# Binder design notes: AIG2-like family protein

The target is an AIG2-like family protein from Alphaproteobacteria; the sequence used may be a single domain of it. The binder is a 72-residue minibinder.

Target sequence: MSFVYFAYGSNMLPARLQARCSTARVISTATAQSFGMEFSKQGKDGSGKATLVRSDLPDAATPGVLFEIERSELHLLDTAESAGYGYDRLDDFPVTNNSTGETAPATTYIACAPVPELIPFDWYLALVLAGSHYHSLPQEHNDRLRSIRHVVDTDHSREGRIEALRALSQHRYDDHLSLLRGQS

Starting design, the first baseline: EEEEDDVDINNSERYQELFDRFLPLLRRFRDGEVDLEEFLAELEKIAPPGTRVYRRFMRYALDFLNGDDGDA

This is the structural model for those sequences.
Amino acid sequence: MSFVYFAYGSNMLPARLQARCSTARVISTATAQSFGMEFSKQGKDGSGKATLVRSDLPDAATPGVLFEIERSELHLLDTAESAGYGYDRLDDFPVTNNSTGETAPATTYIACAPVPELIPFDWYLALVLAGSHYHSLPQEHNDRLRSIRHVVDTDHSREGRIEALRALSQHRYDDHLSLLRGQS
Amino acid sequence: EEEEDDVDINNSERYQELFDRFLPLLRRFRDGEVDLEEFLAELEKIAPPGTRVYRRFMRYALDFLNGDDGDA
């Protein structure tokens, strides 16, 4: 038995998600209509992490990816996302499957208390951009991601950084700063 | 006592059911809706003290005090 998960941040990159939930498989790209993506979820390191915020702007939408995951791994995903801390899990979040055009409920994680003016670390933004490239999300989304300011994380012992670079390396991004600069 | 052991039984529907009951309780504790004594009393209704499930849920809750690592 499985559940459908909508990823819009670092978990879009398969090596990242599969390190947490080994049964994860891509279903399709998808769109969260009427939501904008922000880096306003505060990490314990003070950096900004991705969340969705409802937007009244015309045509507001956030692209992402639907994954199928075995239900026995849901608690692993919750643990990795620290559900109940800074993110809350929503199990009935409507997303449009871009392959079928159908809107259906999916599981996703939304910041419970967005904090303005946070800045993501380089390795986190690189994960999001790498996932966007892997799934061929729209170029305008990639351009937006590259326009976001980031902080170069100098703590090379930070577990989050180590894990991020490992996942990026599995997708052949051995120089994540080059990825962020838009160098082919 | 036939309490399930820890995370090595990841495909156990029972463990997932208990975790789904635990997570709303943790959110209430985070939001100040229950204090520590109430939290512990409710946790014991989900998992008896001394079981591996209880210890895992306590560890999860203690990680709350260290901040969260979620990164969507």

Every structure and every change in binding described here is a computer prediction, and none has been confirmed by experiment.

## 1. N11G

Let's talk about N11G. It is predicted to leave binding to the target about the same. Asn11 sits in the loop before the binder's helix 1 and has no steady contact with the target, and neither does Gly11. The modelled differences are far away, in the C-terminal tail: Asp69 takes over the salt bridge to the target's Lys41 from Asp68, while Asp68 also loses its contacts with Lys44 and Ser82. A neutral result fits a residue that touches nothing, so the baseline remains the starting design.

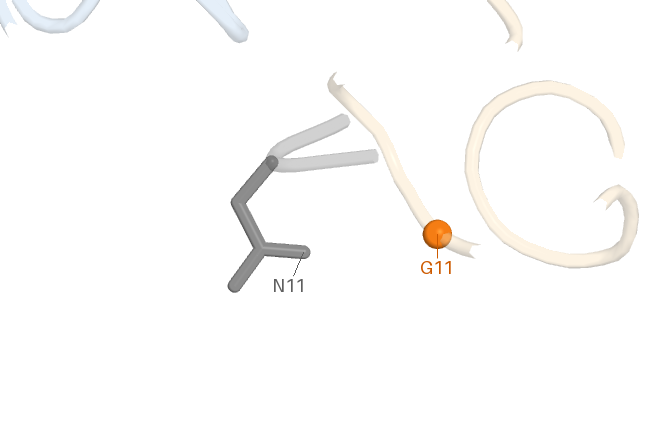
Close-up of N11G, with the old binder laid onto the new pose, the old side chain gray and the new one orange; no target residue is close enough to be drawn in blue. Only one of the repeated predictions is pictured each time, with dashes for its possible hydrogen bonds; the description keeps to bonds found in a majority of the models.

## 2. F64A

Following F64A, this binder is predicted to bind the target more strongly. Phe64 is on helix 3, where its ring packs against the target's Tyr85. Ala64 still packs on Tyr85, and its backbone now also hydrogen-bonds to that residue. A likely reason is size: the small side chain leaves room for the helix backbone to reach Tyr85, which a bulky ring may prevent. F64A is carried forward and becomes part of the new baseline.

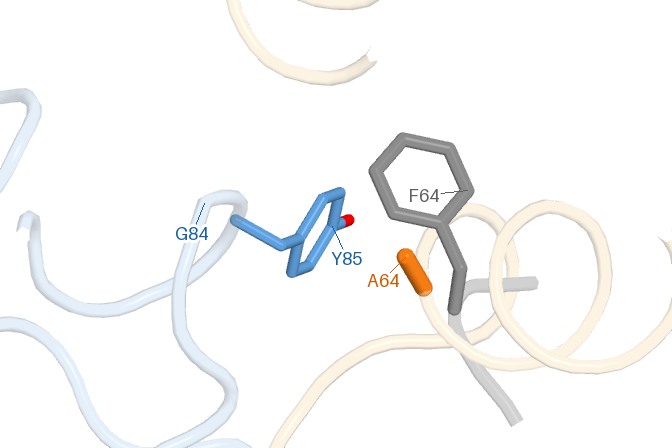
Close-up of F64A, with the target's Gly84 and Tyr85.

## 3. N11G/L65V/D69T

As a variant of the baseline, N11G/L65V/D69T is predicted to be an equally effective binder of the target. Position 11 only grazes the target's Ser72, with either residue. On helix 3, Leu65 makes slight contact with Tyr85, whereas Val65 packs on it properly. In the tail, Asp69 packs on the target's Lys44, but Thr69 only skims Ala80 and Ser82. The neighboring Asp68 gains a side-chain hydrogen bond to Ser82. The gains and losses may cancel, though three swaps made together can't be separated. None is kept.

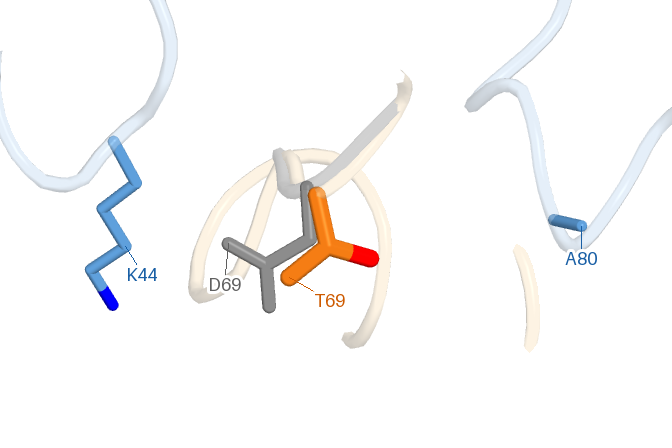
Close-up of D69T, with the target's Lys44 and Ala80.

## 4. F29L

What the F29L variant does to predicted binding, relative to the baseline, is essentially nothing. Phe29 lies near the end of helix 1 but has no steady contact with the target, and Leu29 has none either. The swap trades one hydrophobic side chain for another away from the interface, which probably explains the flat result. The baseline is unchanged.

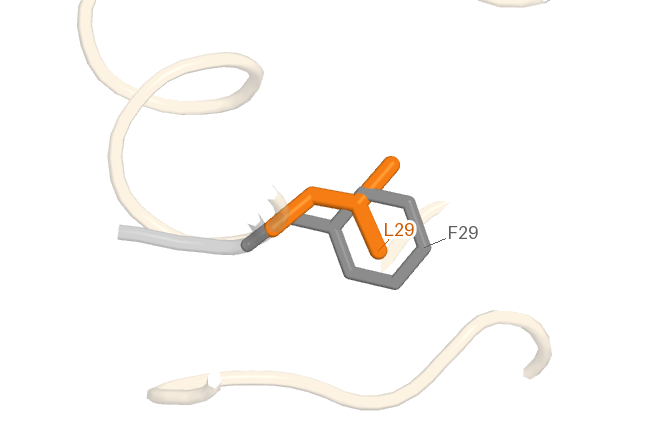
Close-up of F29L; no target residue is close enough to be drawn.

## 5. R30V/Y60R/A64S

Let's talk about R30V/Y60R/A64S. It is predicted to hurt binding to the target badly. In the baseline, Arg30 on helix 1 packs on the target's Tyr85, the side chain of Tyr60 on helix 3 hydrogen-bonds to the backbone of Ala83, and Ala64 meets Tyr85 through both packing and its backbone. The model can't place this variant reliably, so its new contacts can't be read. The swaps remove a positive charge at 30 and add one at 60, a large change in the interface's character that may be part of the problem. No single swap can be blamed, and the baseline stays.

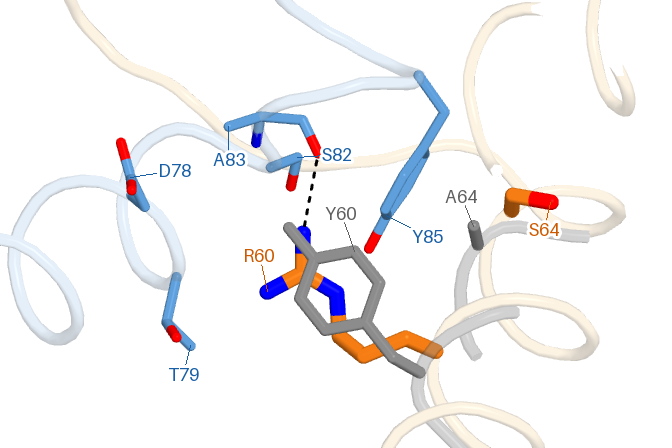
Close-up of Y60R and A64S, with the target's Asp78, Thr79, Ser82, Ala83 and Tyr85.

## 6. L23I/Y60V

Following L23I/Y60V, this binder is predicted to bind the target more weakly. Leu23, in the middle of helix 1, packs on the target's Ala83. Tyr60, on helix 3, reaches the backbone of the same residue with a side-chain hydrogen bond. Val60 has no polar group to make that bond, while Ile23 remains as hydrophobic as Leu23. Even so, the modelled pose is too uncertain to show what replaces the old contacts, and the pair doesn't reveal which swap matters. Neither is carried forward.

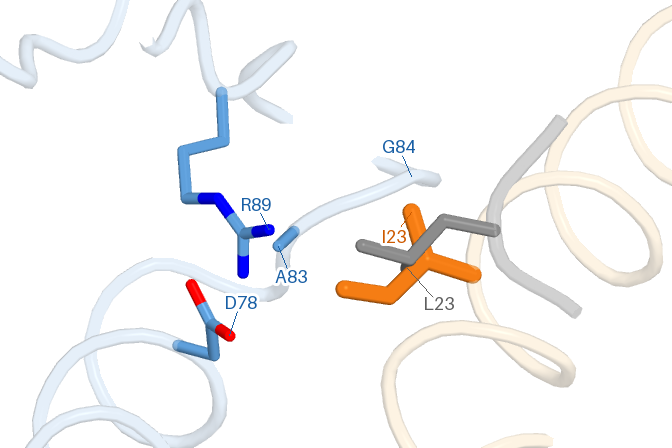
Close-up of L23I, with the target's Asp78, Ala83, Gly84 and Arg89.

## 7. L23H/D71Y

As a variant of the baseline, L23H/D71Y is predicted to be a weaker binder of the target. Leu23 packs on Ala83, but His23 makes only light contact with Ala83, Gly84 and Arg89. In the tail, Asp71 forms salt bridges with the target's Arg16 and Arg20. Tyr71 keeps the backbone hydrogen bonds to Ser10, Glu81 and Tyr124 and packs on Lys49, Trp123 and Tyr124, but it has no negative charge to offer the two arginines. That lost charge may outweigh the added packing, though the weaker fit at 23 could contribute too. The baseline stays.

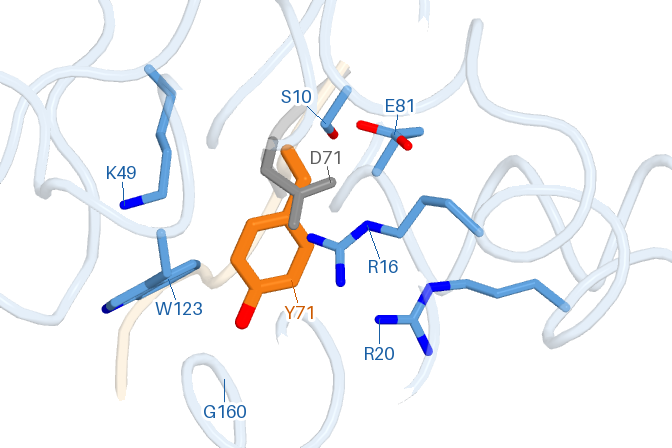
Close-up of D71Y, with the target's Ser10, Arg16, Arg20, Lys49, Glu81, Trp123 and Gly160.

## 8. N10Q

What the N10Q variant does to predicted binding, relative to the baseline, is essentially nothing. Asn10, in the loop leading to helix 1, contacts the target through its backbone, which hydrogen-bonds to His75. Gln10 makes the same bond. Because the contact doesn't use the side chain, a slightly longer one with the same amide chemistry probably has little to change. The baseline is unchanged.

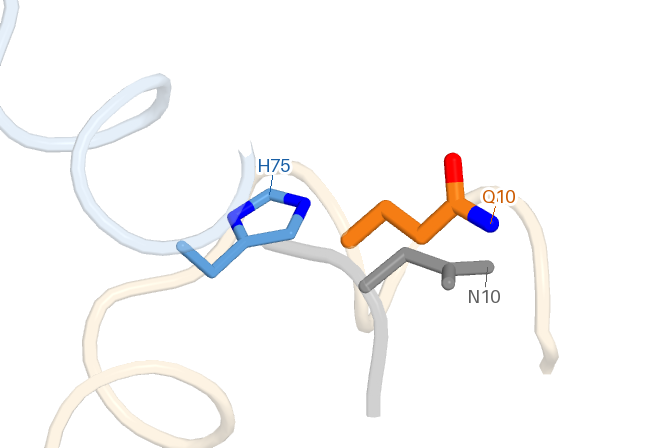
Close-up of N10Q, with the target's His75.

## 9. Q16E/F19E/L23S

Let's talk about Q16E/F19E/L23S. It is predicted to hurt binding to the target severely. All three positions are on helix 1: Gln16 packs on the target's Leu74, Phe19 on Asp78, and Leu23 on Ala83. The variant has no dependable modelled placement, so its contacts are unknown. One plausible cause is charge, since Glu19 would put a negative group where the baseline packs against the negative Asp78. The three effects can't be told apart, and none of the swaps is kept.

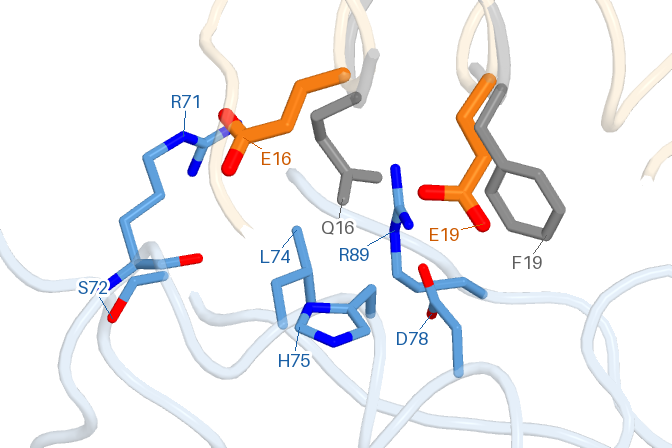
Close-up of Q16E and F19E, with the variant laid onto the earlier design's pose, and the target's Arg71, Ser72, Leu74, His75, Asp78 and Arg89.

## 10. F19M/L23I/L65V

Following F19M/L23I/L65V, this binder is predicted to bind the target more strongly. Phe19 packs on Asp78, while Met19 packs on His75 instead. Ile23 keeps the contact with Ala83 and adds Asp78, and Val65 packs on Tyr85 where Leu65 only brushed it. Nearby, Gln16 now packs on His75 and Leu26 on Tyr85, and the side chain of Arg30 hydrogen-bonds to the backbone of Tyr85. All three swaps keep hydrophobic character while changing shape, so a closer fit is a reasonable inference, but the credit belongs to the group. All three join the baseline.

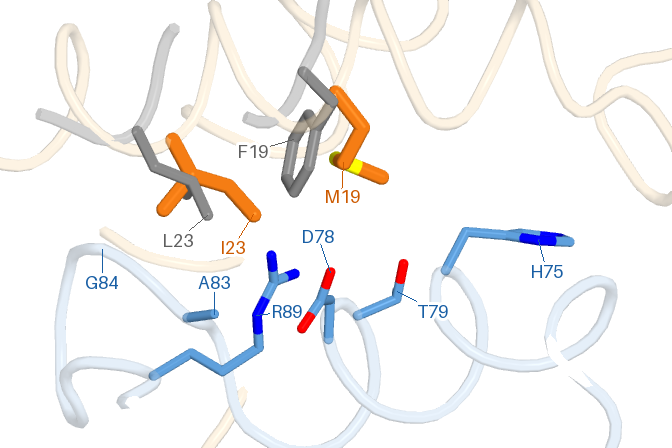
Close-up of L23I and F19M, with the target's His75, Asp78, Thr79, Ala83, Gly84 and Arg89.

## 11. R27F

As a variant of the baseline, R27F is predicted to be a far weaker binder of the target. Arg27, on helix 1, packs on the target's Asp88 and forms a salt bridge with it. Phe27 is large and hydrophobic but carries no charge, so it can't replace that salt bridge, which probably accounts for much of the loss. The model gives no trustworthy position for the new side chain. As the only swap, this is a clean test of the position. The baseline keeps Arg27.

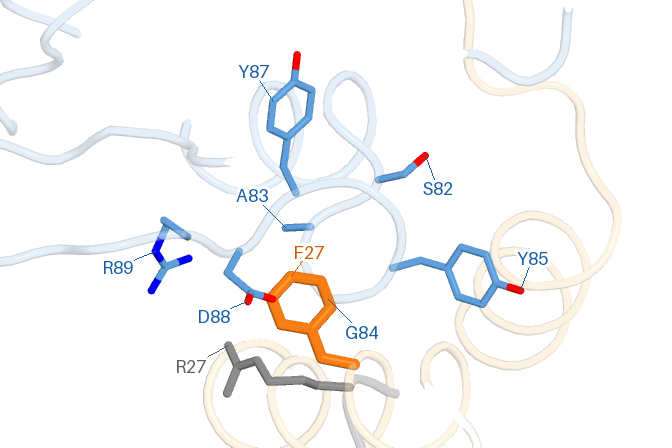
Close-up of R27F, with the variant laid onto the earlier design's pose, and the target's Ser82, Ala83, Gly84, Tyr85, Tyr87, Asp88 and Arg89.

## 12. N11D/E13Q/I23T

What the N11D/E13Q/I23T variant does to predicted binding, relative to the baseline, is reduce it. Asn11 and Glu13 have only slight contact with the target's His75 and Met1, and their replacements have no steady contact. Ile23 packs on both Asp78 and Ala83, whereas Thr23 packs on Ala83 alone. In the tail, Asp71 gains a side-chain hydrogen bond to Ser10 while Ala72 loses a backbone one to the same residue. The smaller, more polar Thr23 is the likeliest weak point, but the swaps aren't isolated. The baseline stays.

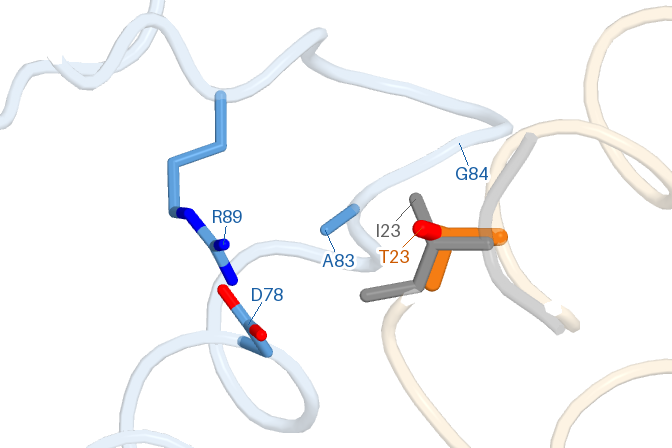
Close-up of I23T, with the target's Asp78, Ala83, Gly84 and Arg89.

## 13. L26W/R30M

Let's talk about L26W/R30M. It is predicted to hurt binding to the target by a wide margin. Leu26 packs on Gly84 and Tyr85. Arg30, one turn further along helix 1, packs on Tyr85 and Cys112, hydrogen-bonds to the backbone of Gly84 and Tyr85, and forms a salt bridge with Asp88. Met30 can't supply the charge or the hydrogen bonds, a probable part of the loss. The much larger Trp26 may matter as well, but the pose is too unsure to tell. Neither swap is kept.

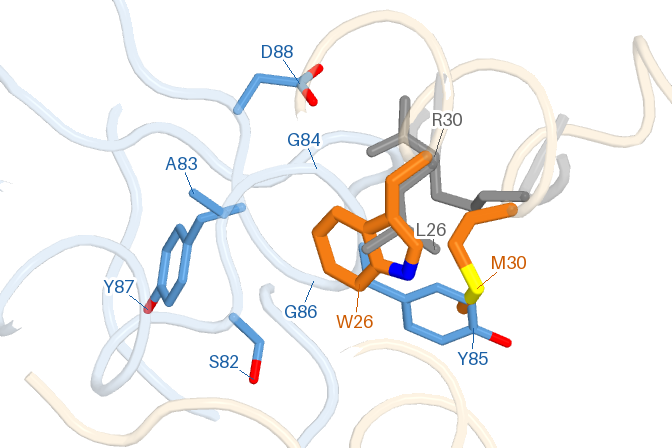
Close-up of R30M and L26W, with the variant laid onto the earlier design's pose, and the target's Ser82, Ala83, Gly84, Tyr85, Gly86, Tyr87 and Asp88.

## 14. N11G/A61F

Following N11G/A61F, this binder is predicted to bind the target more strongly. The contacts don't explain why. Gly11 does no more than graze Ser72 and His75, much as Asn11 grazed His75, and position 61 on helix 3 has no steady contact with the target as either Ala or Phe. Phe61 might help the binder's own packing, but that is a guess, and the pair is not separated here. Both swaps enter the baseline.

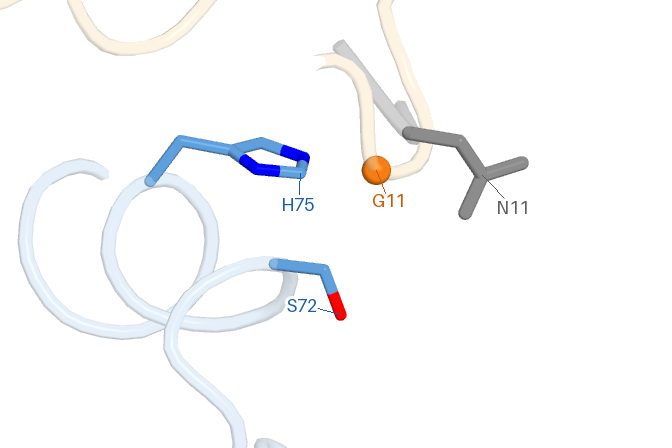
Close-up of N11G, with the target's Ser72 and His75.

## 15. E13D/Y60V/D69T

As a variant of the baseline, E13D/Y60V/D69T is predicted to be a stronger binder of the target. Position 13 has no steady contact before or after. Tyr60 hydrogen-bonds to the backbone of Asp78 and Ala83 and packs on Asp78, Thr79 and Ser82, while Val60 only touches Thr79 lightly. Asp69 gives up a salt bridge with Lys41 and packing on Lys44, leaving Thr69 with faint contacts.

Elsewhere, Arg27 gains a backbone hydrogen bond with Gly84 and packing on Cys112, but Arg30 loses its salt bridge with Asp88 and its bond to Gly84. The visible losses look larger than the gains, so the contacts leave the improvement unexplained. All three swaps are carried forward together.

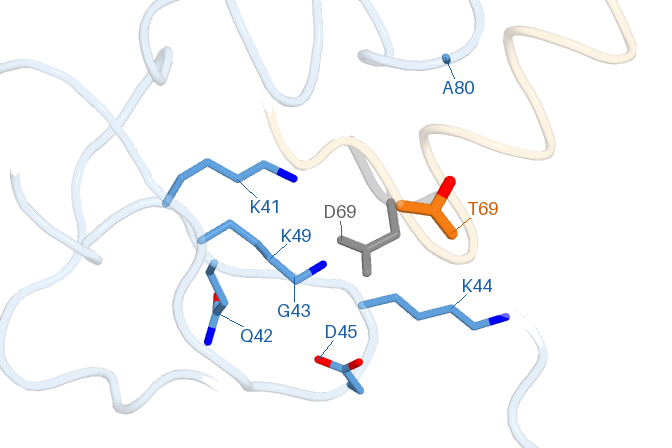
Close-up of D69T, with the target's Lys41, Gln42, Gly43, Lys44, Asp45, Lys49 and Ala80.

## 16. A64V

What the A64V variant does to predicted binding, relative to the baseline, is reduce it greatly. Ala64 packs on Tyr85, and Val64 packs on both Tyr85 and Ser82. Arg30 even gains a side-chain hydrogen bond to the backbone of Gly84. Against that, Leu26 loses its packing on Gly84, and Arg27 its packing on Cys112. The extra bulk at 64 probably crowds the interface and disturbs helix 1's contacts. The baseline keeps Ala64.

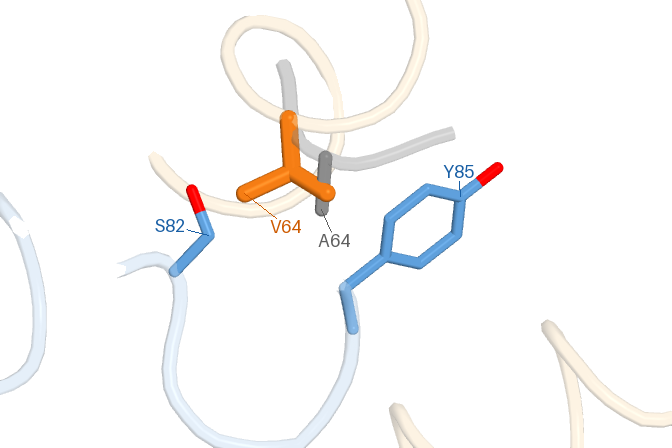
Close-up of A64V, with the target's Ser82 and Tyr85.

## 17. E44A

Let's talk about E44A. It is predicted to leave binding to the target about the same. Glu44 is on helix 2, with no steady contact with the target, and Ala44 has none either. Removing a charge this far from the interface seems to cost nothing. The baseline is unchanged.

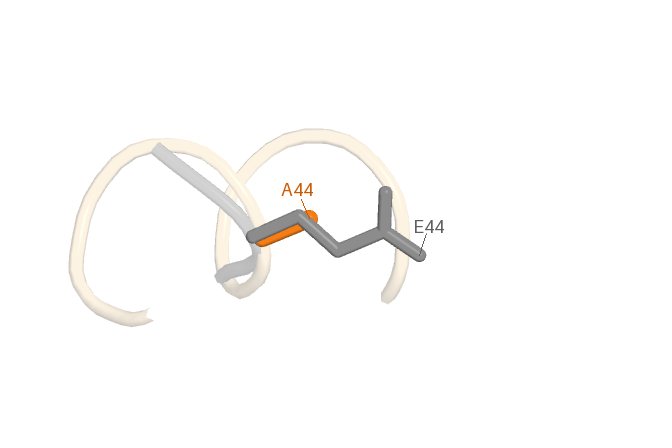
Close-up of E44A; no target residue is close enough to be drawn.

## The final design

The overall best is the design from trial 15, which is predicted to bind far more strongly than the starting design. It carries N11G, E13D, F19M, L23I, Y60V, A61F, F64A, L65V and D69T.

Final sequence: EEEEDDVDINGSDRYQELMDRFIPLLRRFRDGEVDLEEFLAELEKIAPPGTRVYRRFMRVFLDAVNGDTGDA

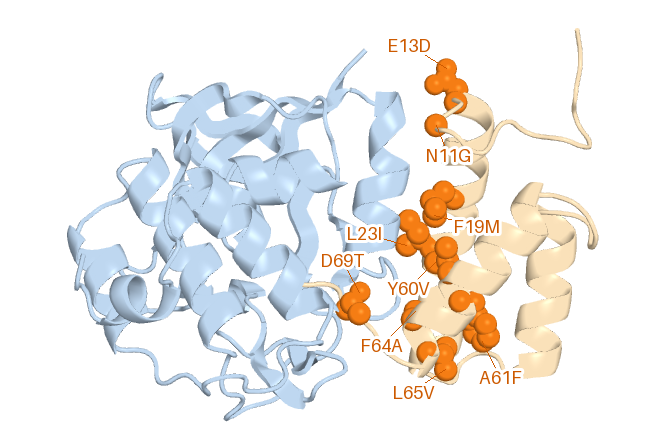
The whole final complex, with the target in pale blue, the binder in pale orange, and the side chains that differ from the start as orange spheres.

## What this target wants from a binder

The predictions favor a helix 1 that combines hydrophobic and positively charged side chains. Positions 23 and 26 meet the target's Ala83, Gly84 and Tyr85, and suit medium-sized hydrophobic residues. Ile23 belongs to the best design, although it also appears in a weaker pair; His, Ser and Thr at 23 occur only in weaker combinations. Arg27 has the clearest support, since replacing it alone is very costly. Arg30 is worth keeping too, though its replacements were tested only alongside other swaps. Asp20 pairs with the target's Arg89 and was never varied.

On helix 3, position 64 should stay small: Ala beats Phe and Val in single swaps. Val65 packs well on Tyr85, but its effect isn't isolated. Position 60 remains open, because Val appears in both a weaker and a stronger combination.

In the tail, a negative Asp71 suits the target's Arg16 and Arg20, and Asp68 pairs with Lys41. The backbones of Gly70, Asp71 and Ala72 add hydrogen bonds. Position 69 appears to tolerate either Asp or Thr.

The main things to avoid are losing the charge at 27, adding bulk at 64, and placing negative charge beside Asp78, though that last warning rests on a combined variant. Positions 10, 29 and 44 tolerate the single swaps tried, so they offer freedom rather than affinity in these predictions.